Biochemist: We have a nanobody designed against a bacterial barstar (barnase inhibitor) domain-containing protein.

The target: MKKEITIDGNRIYDKKSFYEEINRVFMYNEEWKLGESLDALDDLFYGGFGCVKVNEEVRLIWKNFKENQQLFGYDFTLNFYREKLQNPQMFDSKLIEKRLKELEEGKGMTYFDMILAIISEHPTIELVKK

The starting binder: EVQLVESGGGLVQPGGSLRLSCAASGFGIERRTMSWVRQAPGKGLEWIGEINSDGSTNYNPSLKSLVTISRDNSKNTLYLQMNSLRAEDTATYYCTAELLYAFDYGGAMEYWGQGTTVTVSS

Predicted starting complex, target first:
């Protein structure tokens, strides 16, 4: 039987609450918490910690999907890049400026698109949009 | 948030043994190379060794016979076992990790714990 995990998108209203929901549903069996980054999310979907084992097949039910898609859309993604540009010691300013320009020209991925792209790299995860 | 917290330091007699722990949060240690580094009073940093994602280890040749690095992935905890301790092993011991932030458009970030102090004295 495939494990079912439900992301309750009604609990998600910003980046912090998104990762709180991720930790709530994936990391309930750990005494530590996953960090708030897309790279941490990629590690989570590979499995081996939290409630997902390496290569375990998961049906990921995402409630309030469209609202969360809109939340992490164009405006959110612009702010995401602009905040990173204020910290060039940690982030690649040239790449971020390129991505920001692409987004402003209507060609780039939103933050939600990036999340979906990460999920798509993990064939053991079946996303169910609700 | 990424945190590394060392523990297990203290006073130990010459010839004794000690196991240090490093509890990690913010990331799973299984997927990263984890390292131990030490700094004796008034000295520079000395690399002790590392454990890779596949479980393989590499050690400073001068310390290889005295130390063993292991981990418990179910506790997200890294260990350093030290045997036959000598006065010159008195130091602050740090665990470290290097995390790559490819999807967040960052570079590699090196994280250090606060350290745990080992004193070898009779």
């Amino acid at each position: 039987m495939k494990k079912e995990i439900t992301i309750d998108g009604n609990r998600i209203y910003d980046k912090k609450s998104f990762y709180e929901e991720i930790n709530r549903v994936f990391m309930y069996n750990e005494e530590w918490k996953l960090g708030e980054s897309l790279d941490a999310l990629d590690d989570l979907f590979y499995g081996g910690f939290g409630c997902v084992k390496v290569n375990e097949e998961v049906r990921l039910i995402w409630k309030n999907f469209k609202e969360n898609q809109q939340l992490f859309g164009y405006d959110f993604t612009l702010n995401f890049y602009r905040e990173k540009l204020q910290n060039p010691q940690m982030f690649d300013s040239k790449l971020i400026e390129k991505r920001l320009k692409e987004l402003e020209e209507g060609k780039g991925m939103t933050y939600f698109d990036m999340i979906l792209a990460i999920i798509s790299e993990h064939p053991t995860i079946e996303l169910v949009k609700k | 948030e990424v945190q590394l917290v060392e523990s297990g330091g203290g006073l130990v007699q010459p010839g004794g043994s000690l196991r240090l722990s490093c509890a990690a949060s913010g990331f799973g240690i299984e997927r990263r190379t984890m390292s131990w580094v030490r700094q004796a009073p008034g000295k520079g940093l000395e690399w002790i060794g590392e454990i890779n994602s596949d479980g393989s280890t590499n050690y400073n040749p001068s310390l290889k016979s005295l130390v063993t690095i292991s981990r418990d992935n179910s506790k997200n905890t890294l260990y350093l076992q030290m045997n036959s301790l000598r006065a010159e092993d008195t130091a602050t011991y740090y665990c470290t990790a290097e995390l790559l932030y490819a999807f967040d458009y960052g570079g590699a970030m090196e994280y250090w714990g606060q350290g745990t102090t080992v004193t070898v004295s009779s």

How does it sit?

Structural biologist: Every structure and outcome here is computed, with nothing measured at the bench. With each chain numbered sequentially, the binder's CDR3 lies around target Leu38 and Asp39 and reaches target Tyr81 and Leu95. In CDR1, Arg31 and Arg32 form salt bridges with target Asp43, while framework Asn76 rests against target Trp32.

Biochemist: What does p.Phe27Trp do in CDR1?

Structural biologist: It brings a large predicted loss. Binder Phe27 only grazes target Trp32 and Lys33, yet the mutant cannot be placed reliably. The larger ring may disturb the loop's shape.

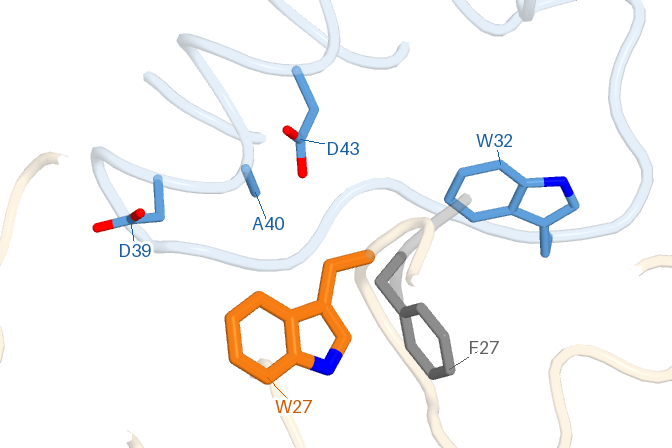
The p.Phe27Trp site, with the old side chain gray, the new one orange, and target Trp32, Asp39, Ala40 and Asp43 blue. Only one of the repeated predictions is pictured each time, with dashes for its possible hydrogen bonds; the text follows the consensus of the predictions, so the two can differ.

Biochemist: And p.Asp104Val in CDR3?

Structural biologist: That mutant is far inferior by the score, with no dependable pose. Binder Asp104 lies against target Ser37 and Leu38 and hydrogen-bonds to the latter's backbone. Valine removes a like charge near target Asp39, but its side chain cannot hydrogen-bond, which probably matters more.

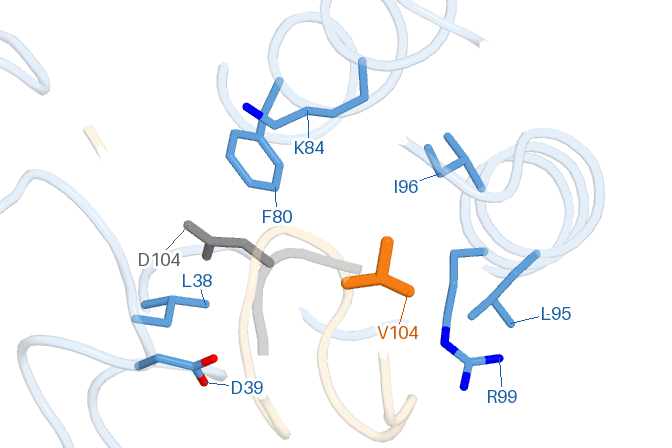
The p.Asp104Val mutation with target Leu38, Asp39, Lys84 and neighbours.

Biochemist: What about p.Phe27Asp?

Structural biologist: It is predicted to destabilize the complex greatly. Again the pose is uncertain, so I can only infer that a small, charged side chain fails to support CDR1 as phenylalanine does.

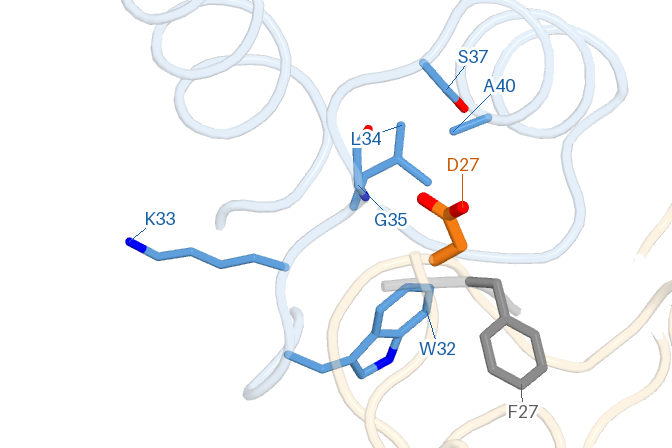
The p.Phe27Asp mutant laid onto the earlier pose, near target Trp32, Lys33 and Gly35.

Biochemist: How does p.Ala102Lys fare in CDR3?

Structural biologist: It is a better predicted binder and becomes the incumbent. Both residues hydrogen-bond through their backbone to target Asp39, and binder Tyr105 loses contact with target Phe80, so the contacts don't explain the gain. Positive charge may suit this acidic surface.

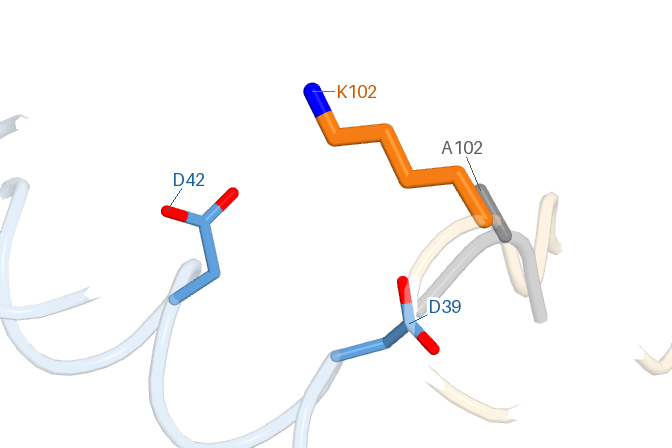
The p.Ala102Lys mutation beside target Asp39 and Asp42.

Biochemist: And next door, p.Phe103Trp?

Structural biologist: The score is essentially unchanged, so phenylalanine stays. Either ring nestles against target Leu38, Asp39, Asp42 and Ile118, and tryptophan also reaches Ala117. Binder Arg31 and Lys102 gain salt bridges to target Asp42 and Glu121, respectively, but extra contacts need not make a better design.

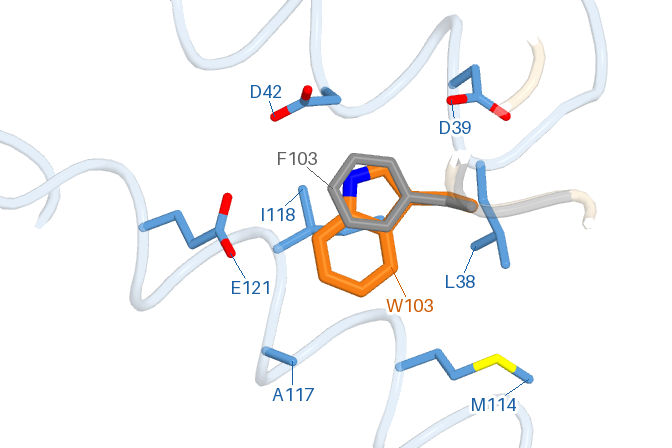
The p.Phe103Trp mutation among target Leu38, Asp39, Asp42, Ala117 and Ile118.

Biochemist: What comes of p.Glu30Arg in CDR1?

Structural biologist: A predicted gain, carried forward with Lys102. Binder Glu30 merely brushes target Gly48, whereas arginine hydrogen-bonds to the backbone of target Gly47 and leans on Val54. Its reach and hydrogen-bond donors plausibly suit that target loop.

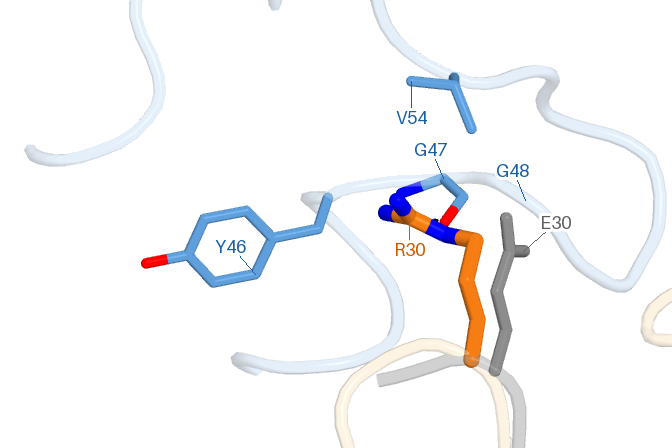
The p.Glu30Arg mutation with target Tyr46, Gly47, Gly48 and Val54.

Biochemist: How about p.Lys102Ser?

Structural biologist: It is inferior to the incumbent by the score. Serine keeps the backbone bond to target Asp39 and adds one from its side chain, while binder Arg31 gains a salt bridge to target Asp42. These apparently don't make up for lysine's charge or length.

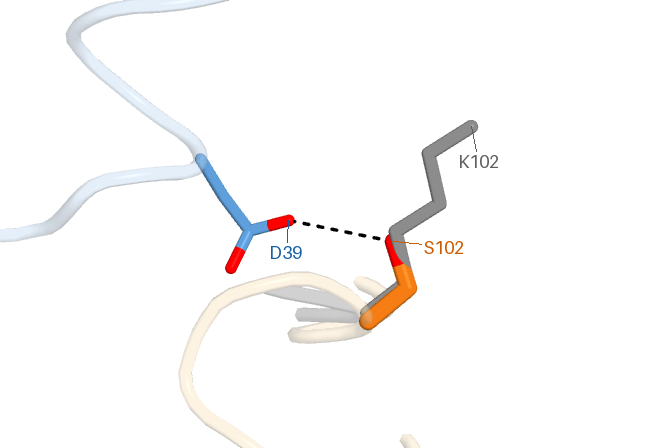
The p.Lys102Ser mutation beside target Asp39.

Biochemist: And p.Tyr101Phe, also in CDR3?

Structural biologist: This mutant is a poorer predicted binder. Both rings sit against target Asp39, so the contacts offer no explanation. Tyrosine's hydroxyl may suit the polar surroundings.

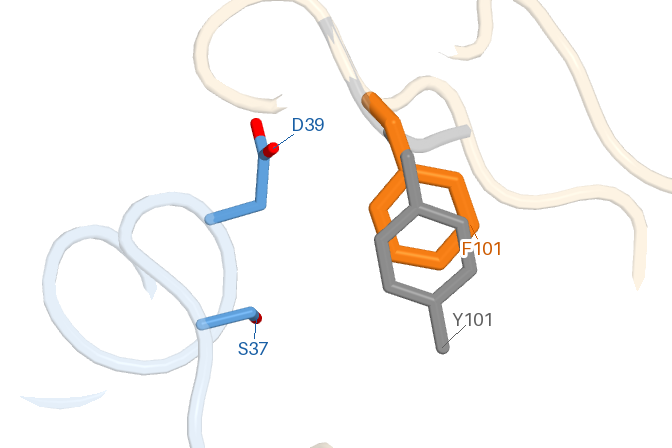
The p.Tyr101Phe mutation with target Ser37 and Asp39.

Biochemist: What happens with p.Lys102Asn?

Structural biologist: It is predicted to destabilize the complex. The backbone bond to target Asp39 survives, but binder Tyr105 loses its backbone bond to target Asp92. As with serine, giving up positive charge may contribute.

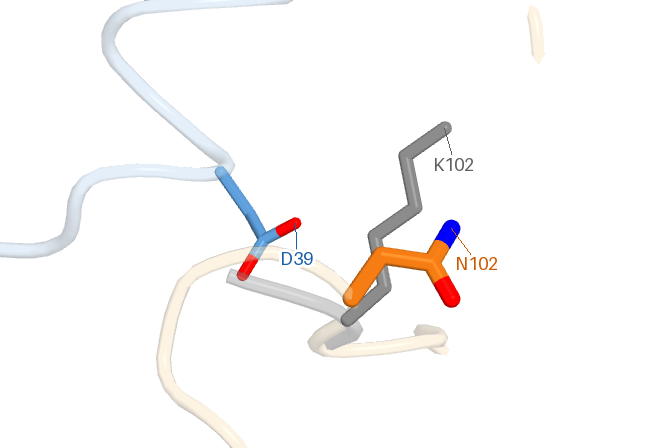
The p.Lys102Asn mutation next to target Asp39.

Biochemist: And p.Lys102Arg?

Structural biologist: A predicted loss, so lysine stays. Arginine retains the backbone bond to target Asp39 and forms a salt bridge with Glu121. However, binder Arg31 trades its salt bridge with target Asp43 for a hydrogen bond to target Tyr46. Charge alone seems insufficient, and side-chain shape may count too.

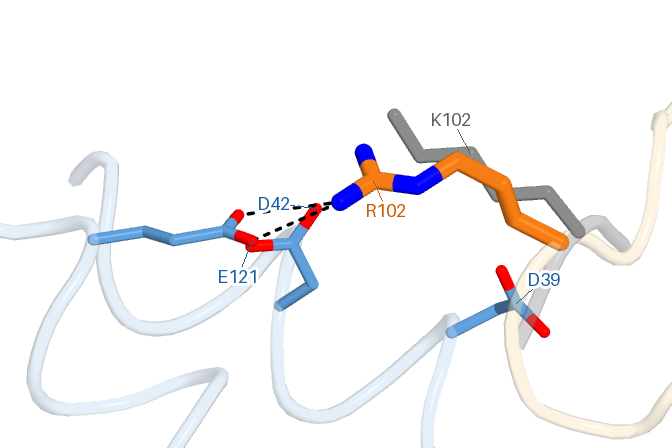
The p.Lys102Arg mutation with target Asp39, Asp42 and Glu121.

Biochemist: Back in CDR1, how does p.Phe27Ile compare?

Structural biologist: By the score, it is inferior. Isoleucine skims target Trp32, as phenylalanine does, along with Asp39 and Ala40, and the pose shifts. Target Asp39 picks up binder Arg32, Leu99 and Leu100 but loses its bond to binder Lys102. Binder Arg30 leaves target Val54, and binder Phe103 leaves target Leu38. This suggests that Phe27 helps set how the binder sits.

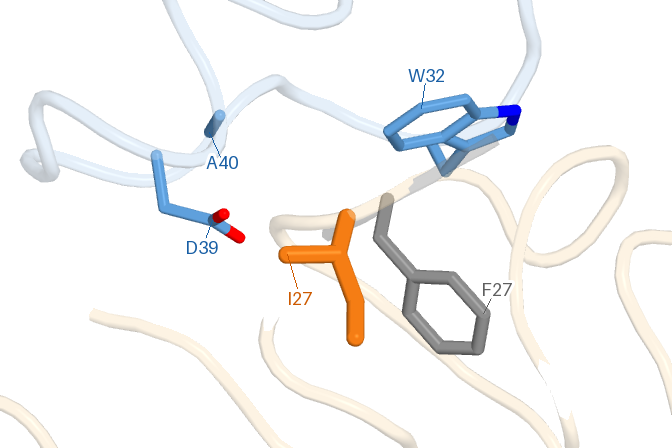
The p.Phe27Ile mutation near target Trp32, Asp39 and Ala40.

Biochemist: What about p.Arg32Lys in the same loop?

Structural biologist: It is predicted to stabilize the complex, and this mutant becomes the incumbent. Lysine preserves arginine's salt bridge with target Asp43, and binder Tyr101 gains contact with target Ser37. The slimmer side chain may let the loops settle better, though the contacts say little.

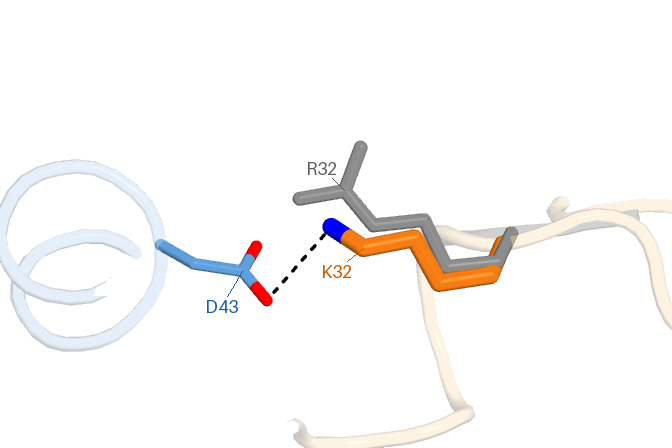
The p.Arg32Lys mutation beside target Asp43.

Biochemist: And p.Gly26Leu, at the start of CDR1?

Structural biologist: That gives a poorer predicted binder. Leucine keeps glycine's backbone-to-backbone bonds with target Lys33 and Gly35 and adds packing against both. Binder Tyr101 swaps target Ser37 for Met90, and binder Asp104 gains a bond to the backbone of target Asp39. But binder Arg30 loses its bond to target Gly47, perhaps because a side chain at 26 strains the loop.

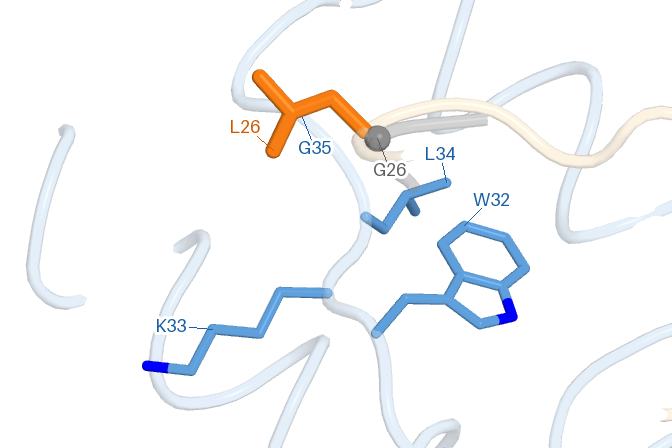
The p.Gly26Leu mutation along target Trp32, Lys33, Leu34 and Gly35.

Biochemist: What does p.Gly26Asn do?

Structural biologist: The predicted loss is large. The backbone bonds to target Lys33 and Gly35 persist, but binder Arg30 again loses its bond to target Gly47, now touching Gly48, and binder Tyr101 leaves target Ser37. Both replacements suggest that glycine's backbone freedom matters, although why asparagine costs more is unclear.

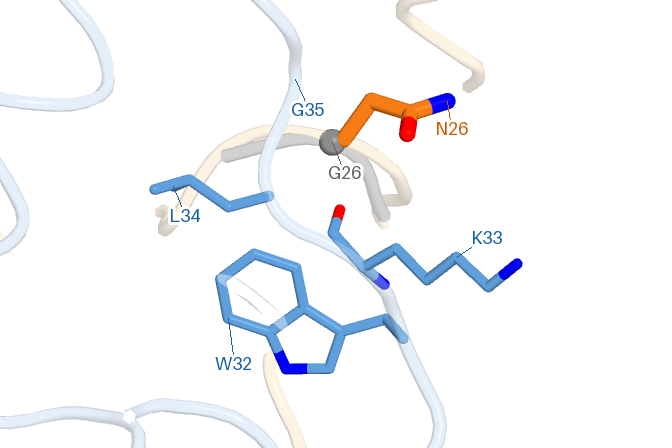
The p.Gly26Asn mutation along target Trp32, Lys33, Leu34 and Gly35.

Biochemist: And p.Arg31Asn in CDR1?

Structural biologist: It is inferior by the score. Arginine pairs with target Asp43 and rests on Tyr46, while the shorter, neutral asparagine scarcely reaches Asp43. Binder Gly28 gains a backbone bond to target Asp43, and binder Arg30 moves its bond from target Gly47 to Tyr46. Binder Tyr101 and Asp104 lose contact with target Ser37 and a bond to Lys84, respectively. The missing salt bridge is a likely cause.

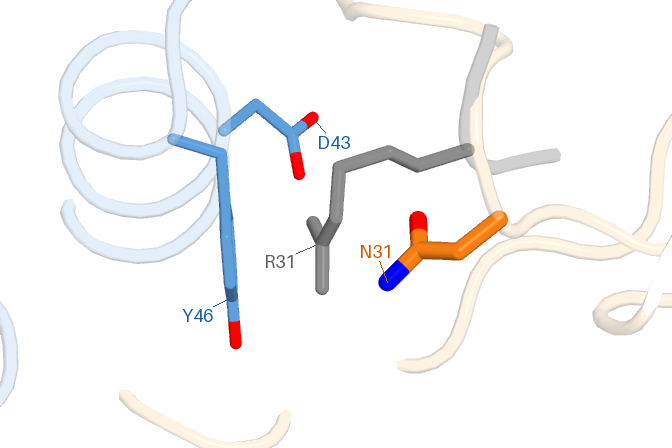
The p.Arg31Asn mutation with target Asp43 and Tyr46.

Biochemist: Which design is best overall?

Structural biologist: The one carrying p.Glu30Arg, p.Arg32Lys and p.Ala102Lys. It is far superior to the start by the score, and its interface is confidently predicted.

Its sequence: EVQLVESGGGLVQPGGSLRLSCAASGFGIRRKTMSWVRQAPGKGLEWIGEINSDGSTNYNPSLKSLVTISRDNSKNTLYLQMNSLRAEDTATYYCTAELLYKFDYGGAMEYWGQGTTVTVSS

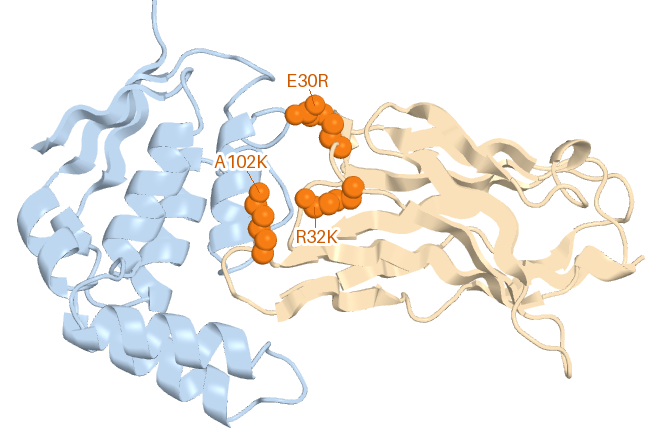
The whole final complex, with the target pale blue, the binder pale orange and the side chains that differ from the start as orange spheres.

Biochemist: So what does this target want from a binder?

Structural biologist: The predictions favor particular positive side chains around its acidic helix. Binder Arg31 and Lys32 pair with target Asp43, binder Lys102 sits by target Asp39, and binder Arg30 reaches target Gly47 and Val54. In CDR3, they favor tyrosine at 101, an aromatic ring at 103 against target Leu38 and Ile118, and a hydrogen-bonding aspartate at 104. Binder Asn76, Tyr105 and Met109 add packing, though no mutant tests them.

They also favor keeping binder Gly26 and Phe27, probably for loop shape. They disfavor a hydrophobic valine at 104, neutral polar replacements at 31 or 102, and arginine at 102, whose new salt bridge comes with the loss of an existing one.